Client: Which surface of the target does the binder cover?

Consultant: The target is an alpha/beta hydrolase from Arthrobacter. The minibinder lies along an exposed strand and the helices around it.

Client: The target's sequence is: MGEAGARVGFSLLASSPERVETFTSAGGTYRSPAGQIESIFFPGYDRALDQGGVPEFLRQWSDAAGRELDPQTATAFLANDPVALRAYFRRSEDEPGIPEAVLRTMDTPTLLLASTDDPLRHADCEQAARLMPKARFHALPGRNHSQTLIPGSPVLEMVNSFIASTREQ

The 69-residue starting binder is: MSVAGKVVEILKERGPSSEFSEFGVADVEEYDPDRIIVYTFDGSAFVFKPESEEELEAVKELKEFLESN

Predicted structure:
């Protein structure tokens, strides 16, 4: 893996803004807080993947969320190699933050989603929306797996509506 | 490397199963005939605008491959 920014989010957008028509971030931040992937899932997600693969990861995630994950979410994760997922999430934990001066230059239409129960991410997303010229912020009620953008997620409907709205000139 | 560049690399190298996981790609959707949406497992979605016919073809092949599995 020789590429800078082998993943995700604000870092990938900042490195190739001309190639991206729209960007959506659910539960992410332009900063690099400790445990940014753990806050999406649960503390110890990487050990869960090591110990019992995706089935154990999903079991612990469901326990942390306090409810069963929807079937579409479970299916999407189970289709993946746990070693590769762990590697991707570990690299994502180490991605550096994006300077605010750079955010001001990022004209990509952007939808930022953060839970009302995650005040640090909520504040980061509000700040990014103030800095980025074409960003919108939407709060999500509560914490749940709906912040992940995978097939069947209710949040995906919001994303699709946003994308459609940007196509009108 | 851009995300669009990674999608093209995946198509040129091998099948997508373990490589999609390494790049965190959860799904790819065709949006209009000349764009795709790439979703990642950590909560991002990107709409890419292919810049060449080669990239357009690679995107279509990736989508067809994902749908056949």
């Amino acid at each position: 893996m020789g590429e800078a920014g082998a993943r995700v989010g604000f870092s990938l957008l900042a490195s190739s803004p001309e190639r991206v028509e729209t960007f959506t971030s659910a539960g992410g931040t332009y900063r690099s807080p400790a445990g940014q992937i753990e806050s999406i899932f649960f503390p110890g997600y990487d050990r869960a993947l090591d110990q019992g693969g995706v089935p154990e990861f999903l079991r612990q995630w469901s326990d942390a969320a306090g409810r069963e994950l929807d079937p579409q979410t479970a299916t999407a994760f189970l289709a993946n190699d746990p070693v590769a997922l762990r590697a991707y999430f570990r690299r994502s934990e180490d991605e550096p933050g994006i300077p605010e001066a750079v955010l001001r230059t990022m004209d990509t239409p952007t939808l930022l989603l953060a839970s009302t129960d995650d005040p640090l991410r909520h504040a980061d997303c509000e700040q990014a929306a103030r800095l980025m010229p074409k960003a919108r912020f939407h709060a999500l009620p509560g914490r749940n797996h709906s912040q992940t953008l995978i097939p069947g997620s209710p949040v995906l409907e919001m994303v699709n509506s946003f994308i459609a709205s940007t196509r009108e000139q | 490397m851009s995300v669009a560049g990674k999608v093209v690399e995946i198509l040129k190298e091998r099948g997508p199963s373990s490589e999609f996981s390494e790049f965190g790609v959860a799904d790819v959707e065709e949006y209009d005939p000349d764009r795709i949406i790439v979703y990642t497992f950590d909560g991002s979605a990107f709409v890419f605008k292919p810049e060449s016919e080669e990239e357009l073809e690679a995107v279509k092949e990736l989508k067809e491959f994902l749908e056949s599995n």

What evidence do we have?

Consultant: All structures and binding outcomes here are computational estimates, and none has been measured. Each mutation is in the binder, and each variant is compared with the current lead, initially the starting design.

Client: What does Lys6Thr + Asp32Glu do?

Consultant: Lys6 grazes target Glu3, and Asp32 forms a salt bridge with target Arg167. Predicted affinity is about unchanged. Thr6 hydrogen-bonds to target Arg19 and Glu32 keeps the bridge, but some packing on target Ile163 and Arg167 goes, perhaps offsetting the gain.

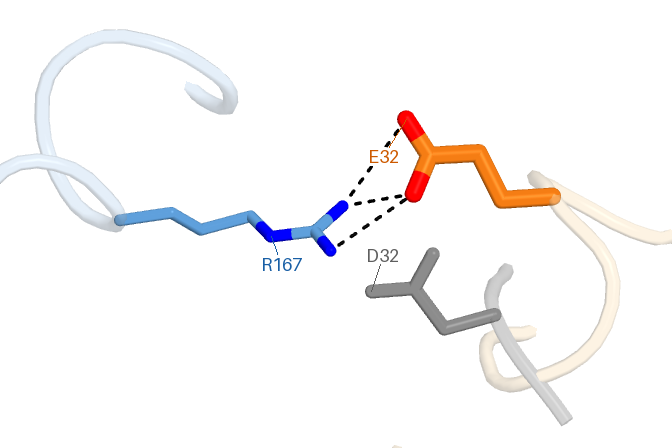
Asp32Glu beside target Arg167, with the old side chain gray, the new one orange and target residues blue. Here and below, any dashes link polar atoms that lie close in one sampled model; the text goes by what most predictions agree on, which may be fewer bonds.

Client: And Met1His?

Consultant: Met1, at the binder's tip, only brushes target Ser16. The change is predicted to be tolerated, with no gain. His1 finds no steady partner.

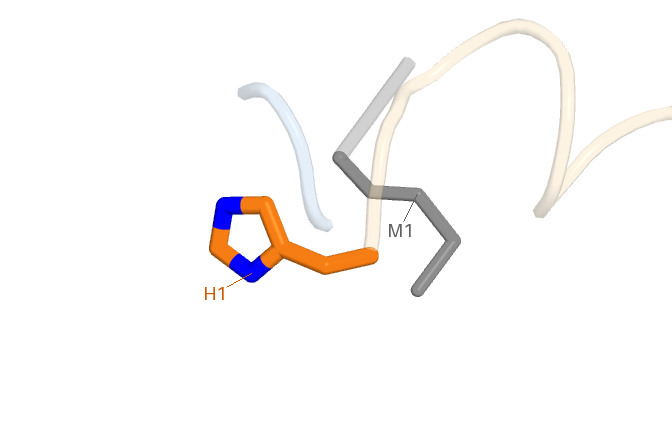
Met1His, with the old binder laid onto the new pose and no target residue close enough to draw.

Client: What about Met1Leu?

Consultant: It replaces the same faint contact, and ranks about level. Leu1 also makes no lasting contact, so this position seems to contribute little. The starting design stays.

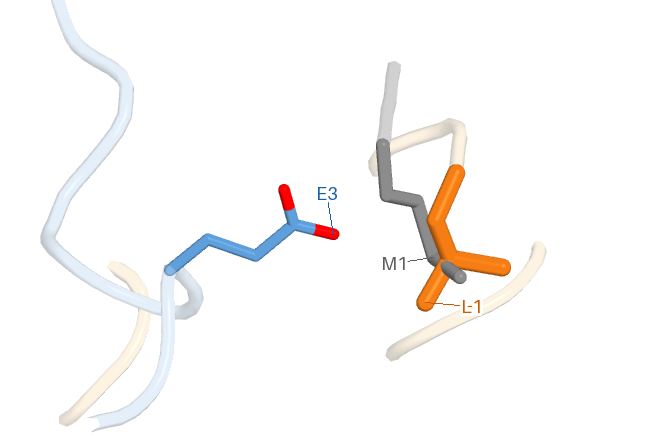
Met1Leu near target Glu3.

Client: How does Ser21Trp + Phe46Ser fare?

Consultant: Ser21 hydrogen-bonds to target Asn80, while Phe46, on the binder's third strand, packs against target Gly9, Leu12, Val20 and Phe23. The variant ranks lower, with no reliable pose. Stripping a ring from that hydrophobic patch is a plausible cause, but the bulky tryptophan could contribute.

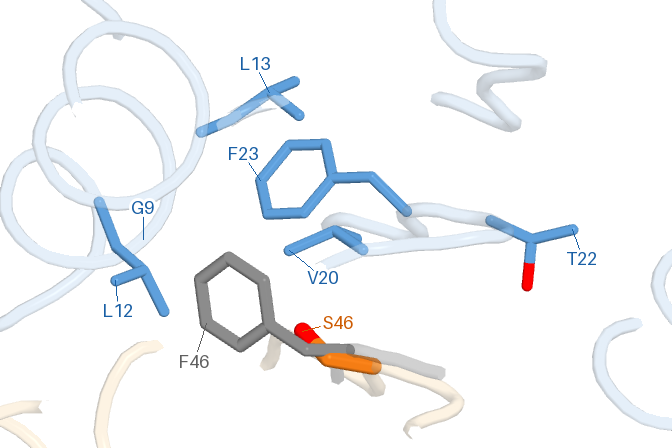
Phe46Ser among target Gly9, Leu12, Val20 and Phe23.

Client: What about Pro50Phe?

Consultant: Pro50, in a loop, lightly touches target Arg19. Predicted affinity increases, making this the current lead. Phe50 has no steady target contact itself, but binder Phe48 and Glu61 now engage Arg19, Glu55 lets go of it, and binder Phe65 packs on target Leu12. Replacing the rigid proline may let the neighbouring structure settle differently.

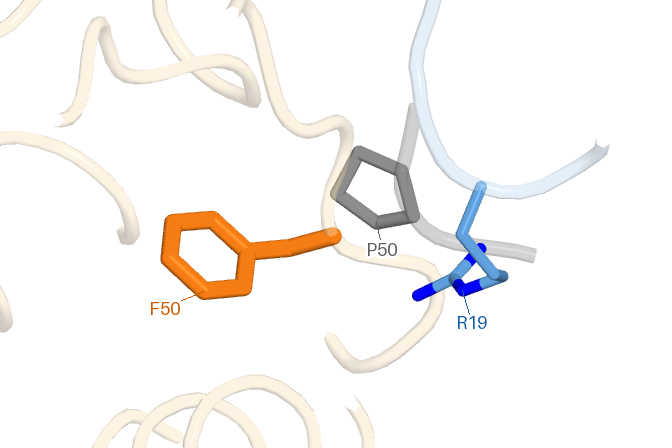
Pro50Phe near target Arg19.

Client: And Ile37Val?

Consultant: Ile37, on the second strand, rests against target Ile163. The predicted effect is neutral, so the lead stands. Valine keeps that contact, suggesting the extra carbon is dispensable.

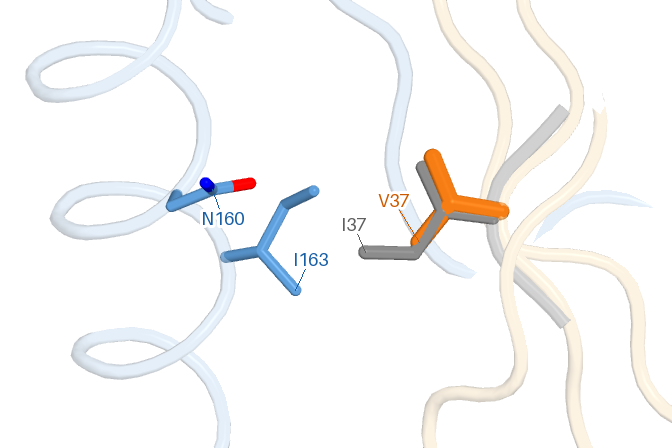
Ile37Val beside target Asn160 and Ile163.

Client: What happens with Phe48Asp + Glu51Ile?

Consultant: Both original residues pack on target Arg19. Predicted affinity is far lower, and no dependable pose emerges. Aspartate might seem a natural partner for arginine, but it gives up the ring's broad packing surface and suits strands poorly. Either mutation could be responsible.

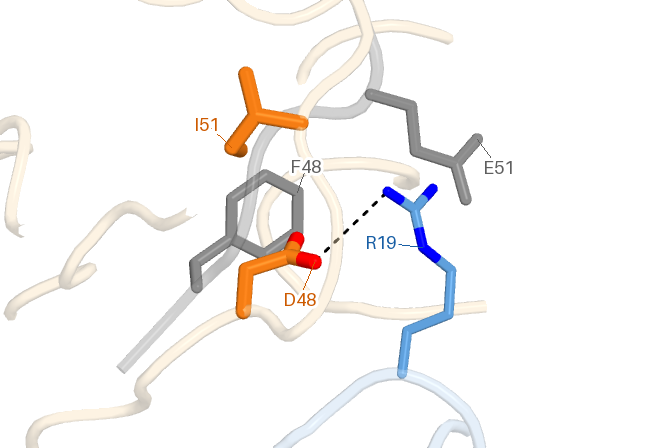
Phe48Asp + Glu51Ile beside target Arg19.

Client: And Glu22Met + Tyr31Trp?

Consultant: Glu22 hydrogen-bonds through its backbone to target Arg91, and Tyr31 lies on target Ile163 and Arg167. The pair is predicted to be severely damaging. Trp31 keeps both partners, but Met22 only skims target Ala84 and the binder shifts. This variant cannot separate the two effects.

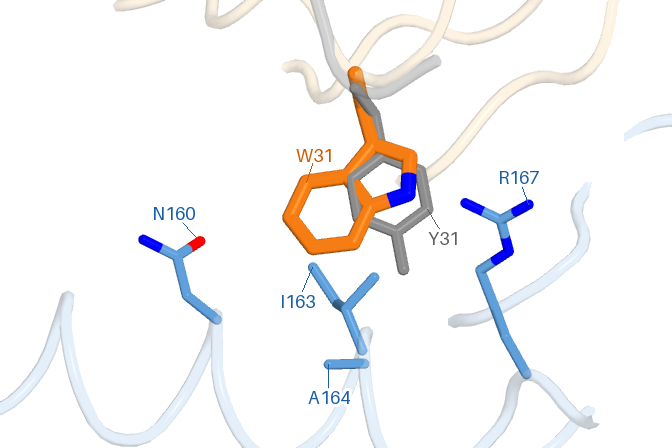
Tyr31Trp with target Asn160, Ile163, Ala164 and Arg167.

Client: What does Glu22Val do alone?

Consultant: It alters the residue whose backbone meets target Arg91, and ranks far lower. Val22 hardly reaches target Tyr88, the hydrogen bond disappears and the pose moves again. Both variants with a hydrophobic residue here fare badly, so glutamate may help position this helix, perhaps through its charge near Arg91.

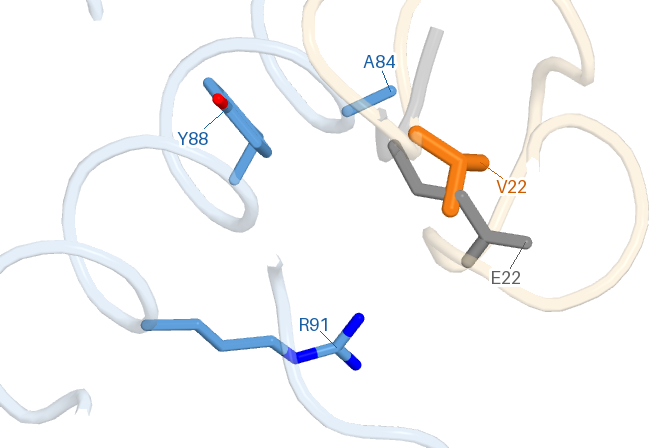
Glu22Val near target Ala84, Tyr88 and Arg91.

Client: How about Ser17Leu?

Consultant: Ser17, in a loop, hydrogen-bonds to target Asn80. Predicted affinity holds about steady, and the lead is unchanged. Leu17 loses the bond, but binder Ser21 gains one to the backbone of target Asp81, possibly compensating.

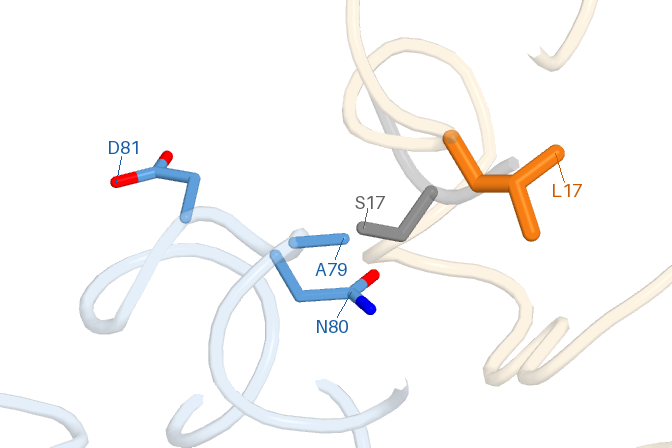
Ser17Leu near target Ala79, Asn80 and Asp81.

Client: What about Phe23Leu + Ala45Val?

Consultant: The binder's Phe23 has only glancing contacts with target Val8, Tyr88 and Arg91, while Ala45 pairs backbone to backbone with target Thr24. The predicted effect is positive, and both mutations join the current lead. Leu23 packs on target Ala6. Val45 keeps the pairing and adds packing on target Thr24 and Val159. Valine suits strands and probably fills space that alanine leaves, though the credit cannot be divided.

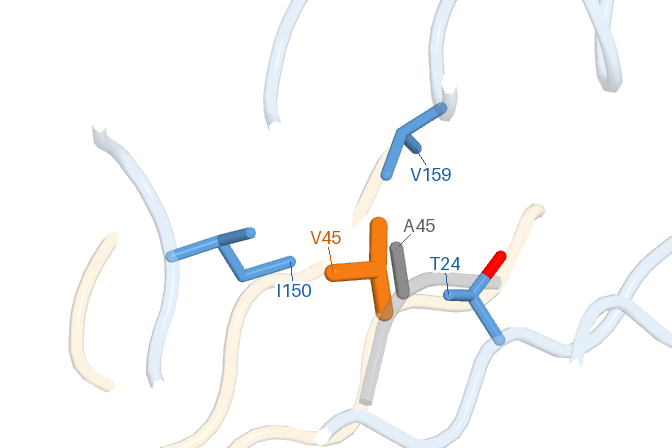
Ala45Val with target Thr24, Ile150 and Val159.

Client: And Gly24Asn?

Consultant: Gly24 sits in a loop, just touching target Tyr88. Predicted affinity decreases sharply. Asn24 finds no stable partner, the pose shifts, and contacts with target Ala79, Asn80 and Ala84 are lost. The loop may need glycine's small size or backbone freedom.

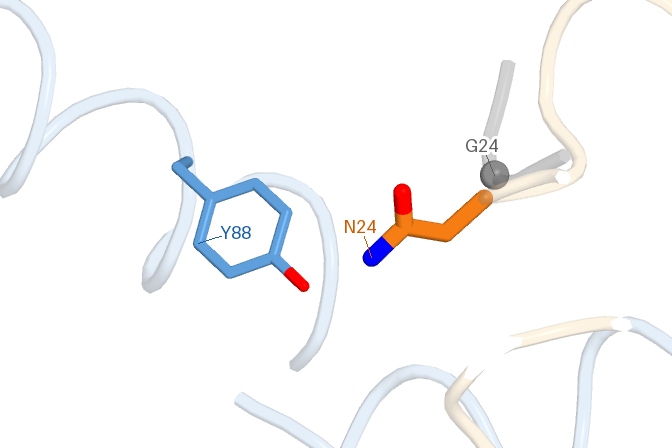
Gly24Asn near target Tyr88.

Client: What does Ser21Phe do?

Consultant: Ser21 supplies a hydrogen bond to target Asn80. The swap is predicted to be tolerated but does not displace the lead. Phe21 packs on target Ala79 and Asn80 instead. Since a ring fits here, Phe46Ser looks the likelier cause of the earlier loss, although tryptophan is larger still.

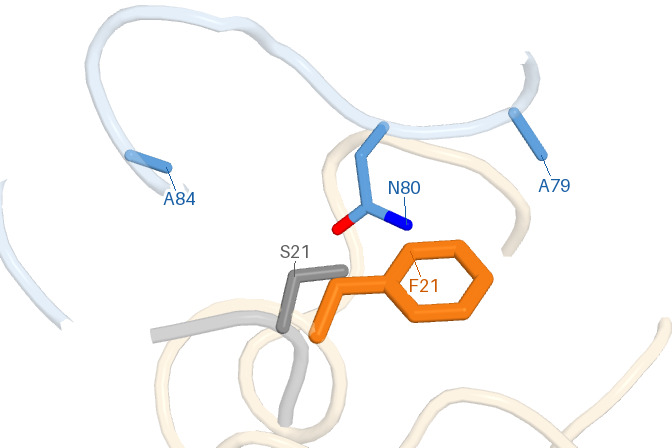
Ser21Phe with target Ala79, Asn80 and Ala84.

Client: And Glu51Arg + Glu67Met?

Consultant: Glu51 packs on target Arg19, and Glu67, in the last helix, grazes target Gly5 and Arg7. This ranks higher and becomes the current lead. Met67 packs on target Ala4, a plausible hydrophobic gain. Arg51 still lies against Arg19 despite their like charges. Neither mutation's contribution is isolated.

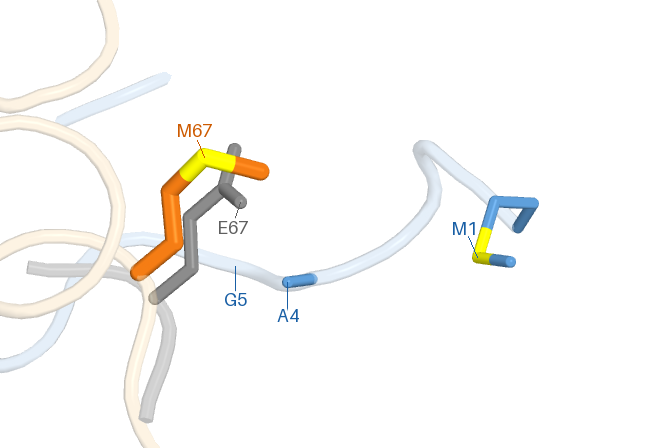
Glu67Met near target Met1, Ala4 and Gly5.

Client: How does Phe46Leu fare?

Consultant: Phe46 spans target Gly9, Leu12, Val20 and Phe23. With leucine, predicted affinity is lower. Leu46 reaches Gly9 and Phe23 but loses the other two. As with the serine variant, the patch appears to need a larger hydrophobic side chain.

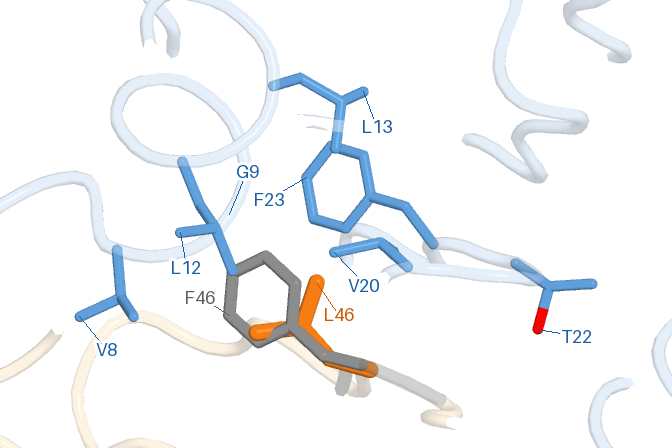
Phe46Leu among target Gly9, Leu12, Val20 and Phe23.

Client: What about Arg35Lys?

Consultant: Arg35, on the second strand, forms a salt bridge with target Glu21. The mutation is predicted to be advantageous and enters the current lead. Lys35 keeps the bridge, and binder Asp42 gains packing on target Val8. These small changes do not clearly explain the improvement.

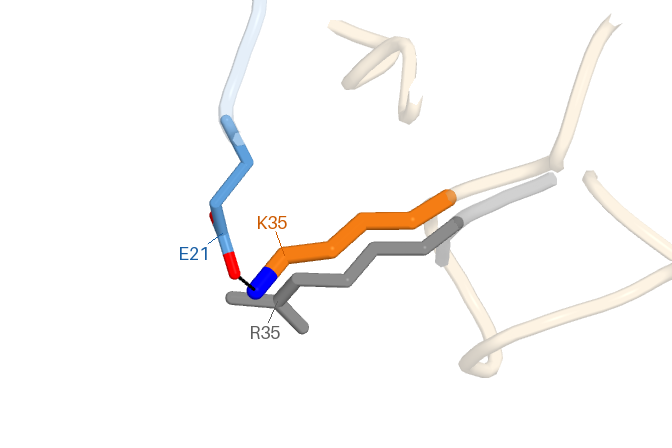
Arg35Lys beside target Glu21.

Client: And Asp27Ala + Arg51Trp?

Consultant: Asp27 brushes target Gln72. In the current lead, Arg51 packs on target Arg19 and forms a salt bridge with target Glu18. The predicted effect is strongly negative. Ala27 has no steady contact, and Trp51 keeps the packing but loses the bridge. Binder Glu61 also loses its bridge to Arg19, though Glu55 gains one. Disrupting this charged network may be the cause, but Asp27Ala could matter too.

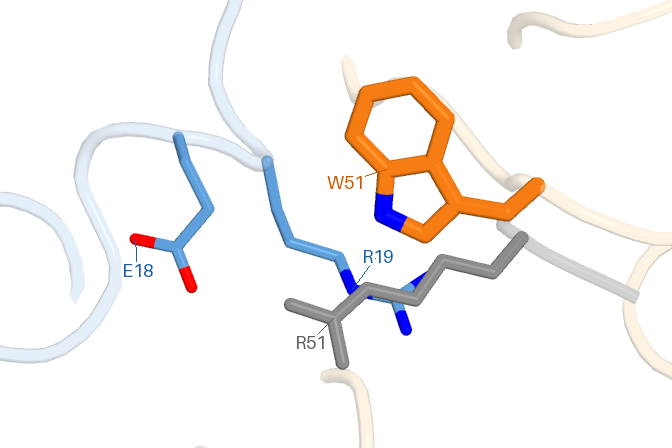
Arg51Trp beside target Glu18 and Arg19.

Client: What does Phe65Lys do?

Consultant: Phe65, in the last helix, packs on target Leu12, Ser16 and Val20. The variant ranks much lower. Lys65 holds no steady contact, and binder Lys49 and Arg51 lose bonds to target Arg19 and Glu18. A charged side chain probably cannot replace the ring on this largely hydrophobic surface.

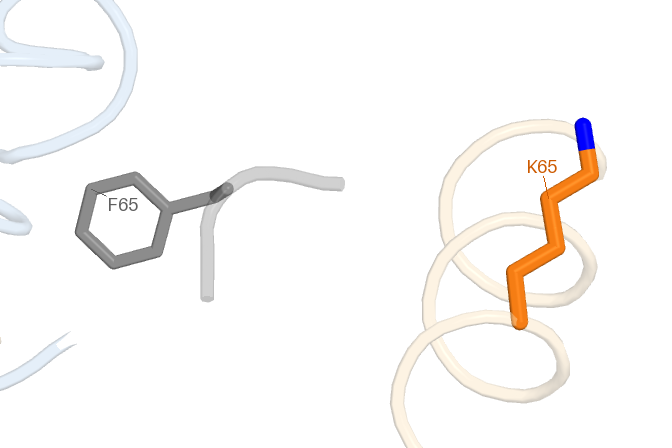
Phe65Lys, with the old binder laid onto the new pose and no target residue close enough to draw.

Client: Which design is best overall?

Consultant: The one carrying Phe23Leu + Arg35Lys + Ala45Val + Pro50Phe + Glu51Arg + Glu67Met. Its predicted affinity is far higher than the starting design's, and its interface is modelled with confidence.

Its sequence is: MSVAGKVVEILKERGPSSEFSELGVADVEEYDPDKIIVYTFDGSVFVFKFRSEEELEAVKELKEFLMSN

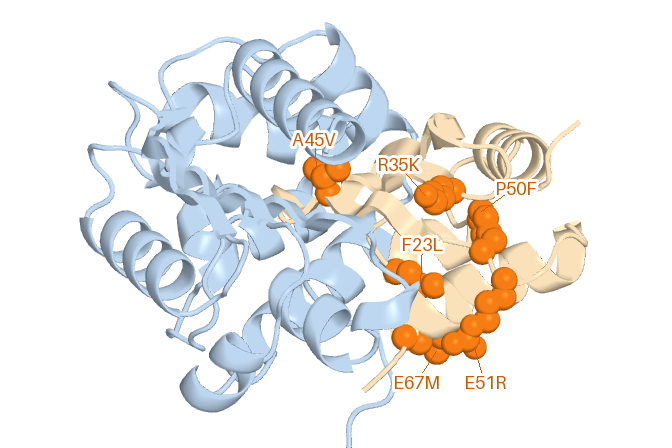
The whole final complex, with the target pale blue, the binder pale orange and side chains that differ from the start as orange spheres.

Client: So what does this target want from a binder?

Consultant: The predictions favor a strand paired with the target's own, with hydrophobic side chains packed around it. Binder Gly43, Val45, Val47 and Lys49 make the backbone bonds along target residues 19 to 26. Phenylalanines at binder positions 46 and 65 cover the patch around target Leu12 and Val20. Binder Phe41 nestles among target Phe77, Leu85, Tyr88 and Phe89, though no variant tests it. Binder Val45 and either isoleucine or valine at 37 meet target Val159 and Ile163, respectively.

Around that core, the models favor complementary charges: binder Lys35 with target Glu21, Arg51 with target Glu18, Glu61 with target Arg19, and an acid at 32 with target Arg167. Replacing binder Pro50 with phenylalanine appears to help indirectly, while positions 1, 17 and 21 allow some latitude.

The predictions argue against shrinking binder Phe46, putting a charge at 65, making Glu22 hydrophobic or swapping Gly24 for asparagine. They also suggest keeping Phe48 and a charged residue at 51, though that evidence comes from paired mutations.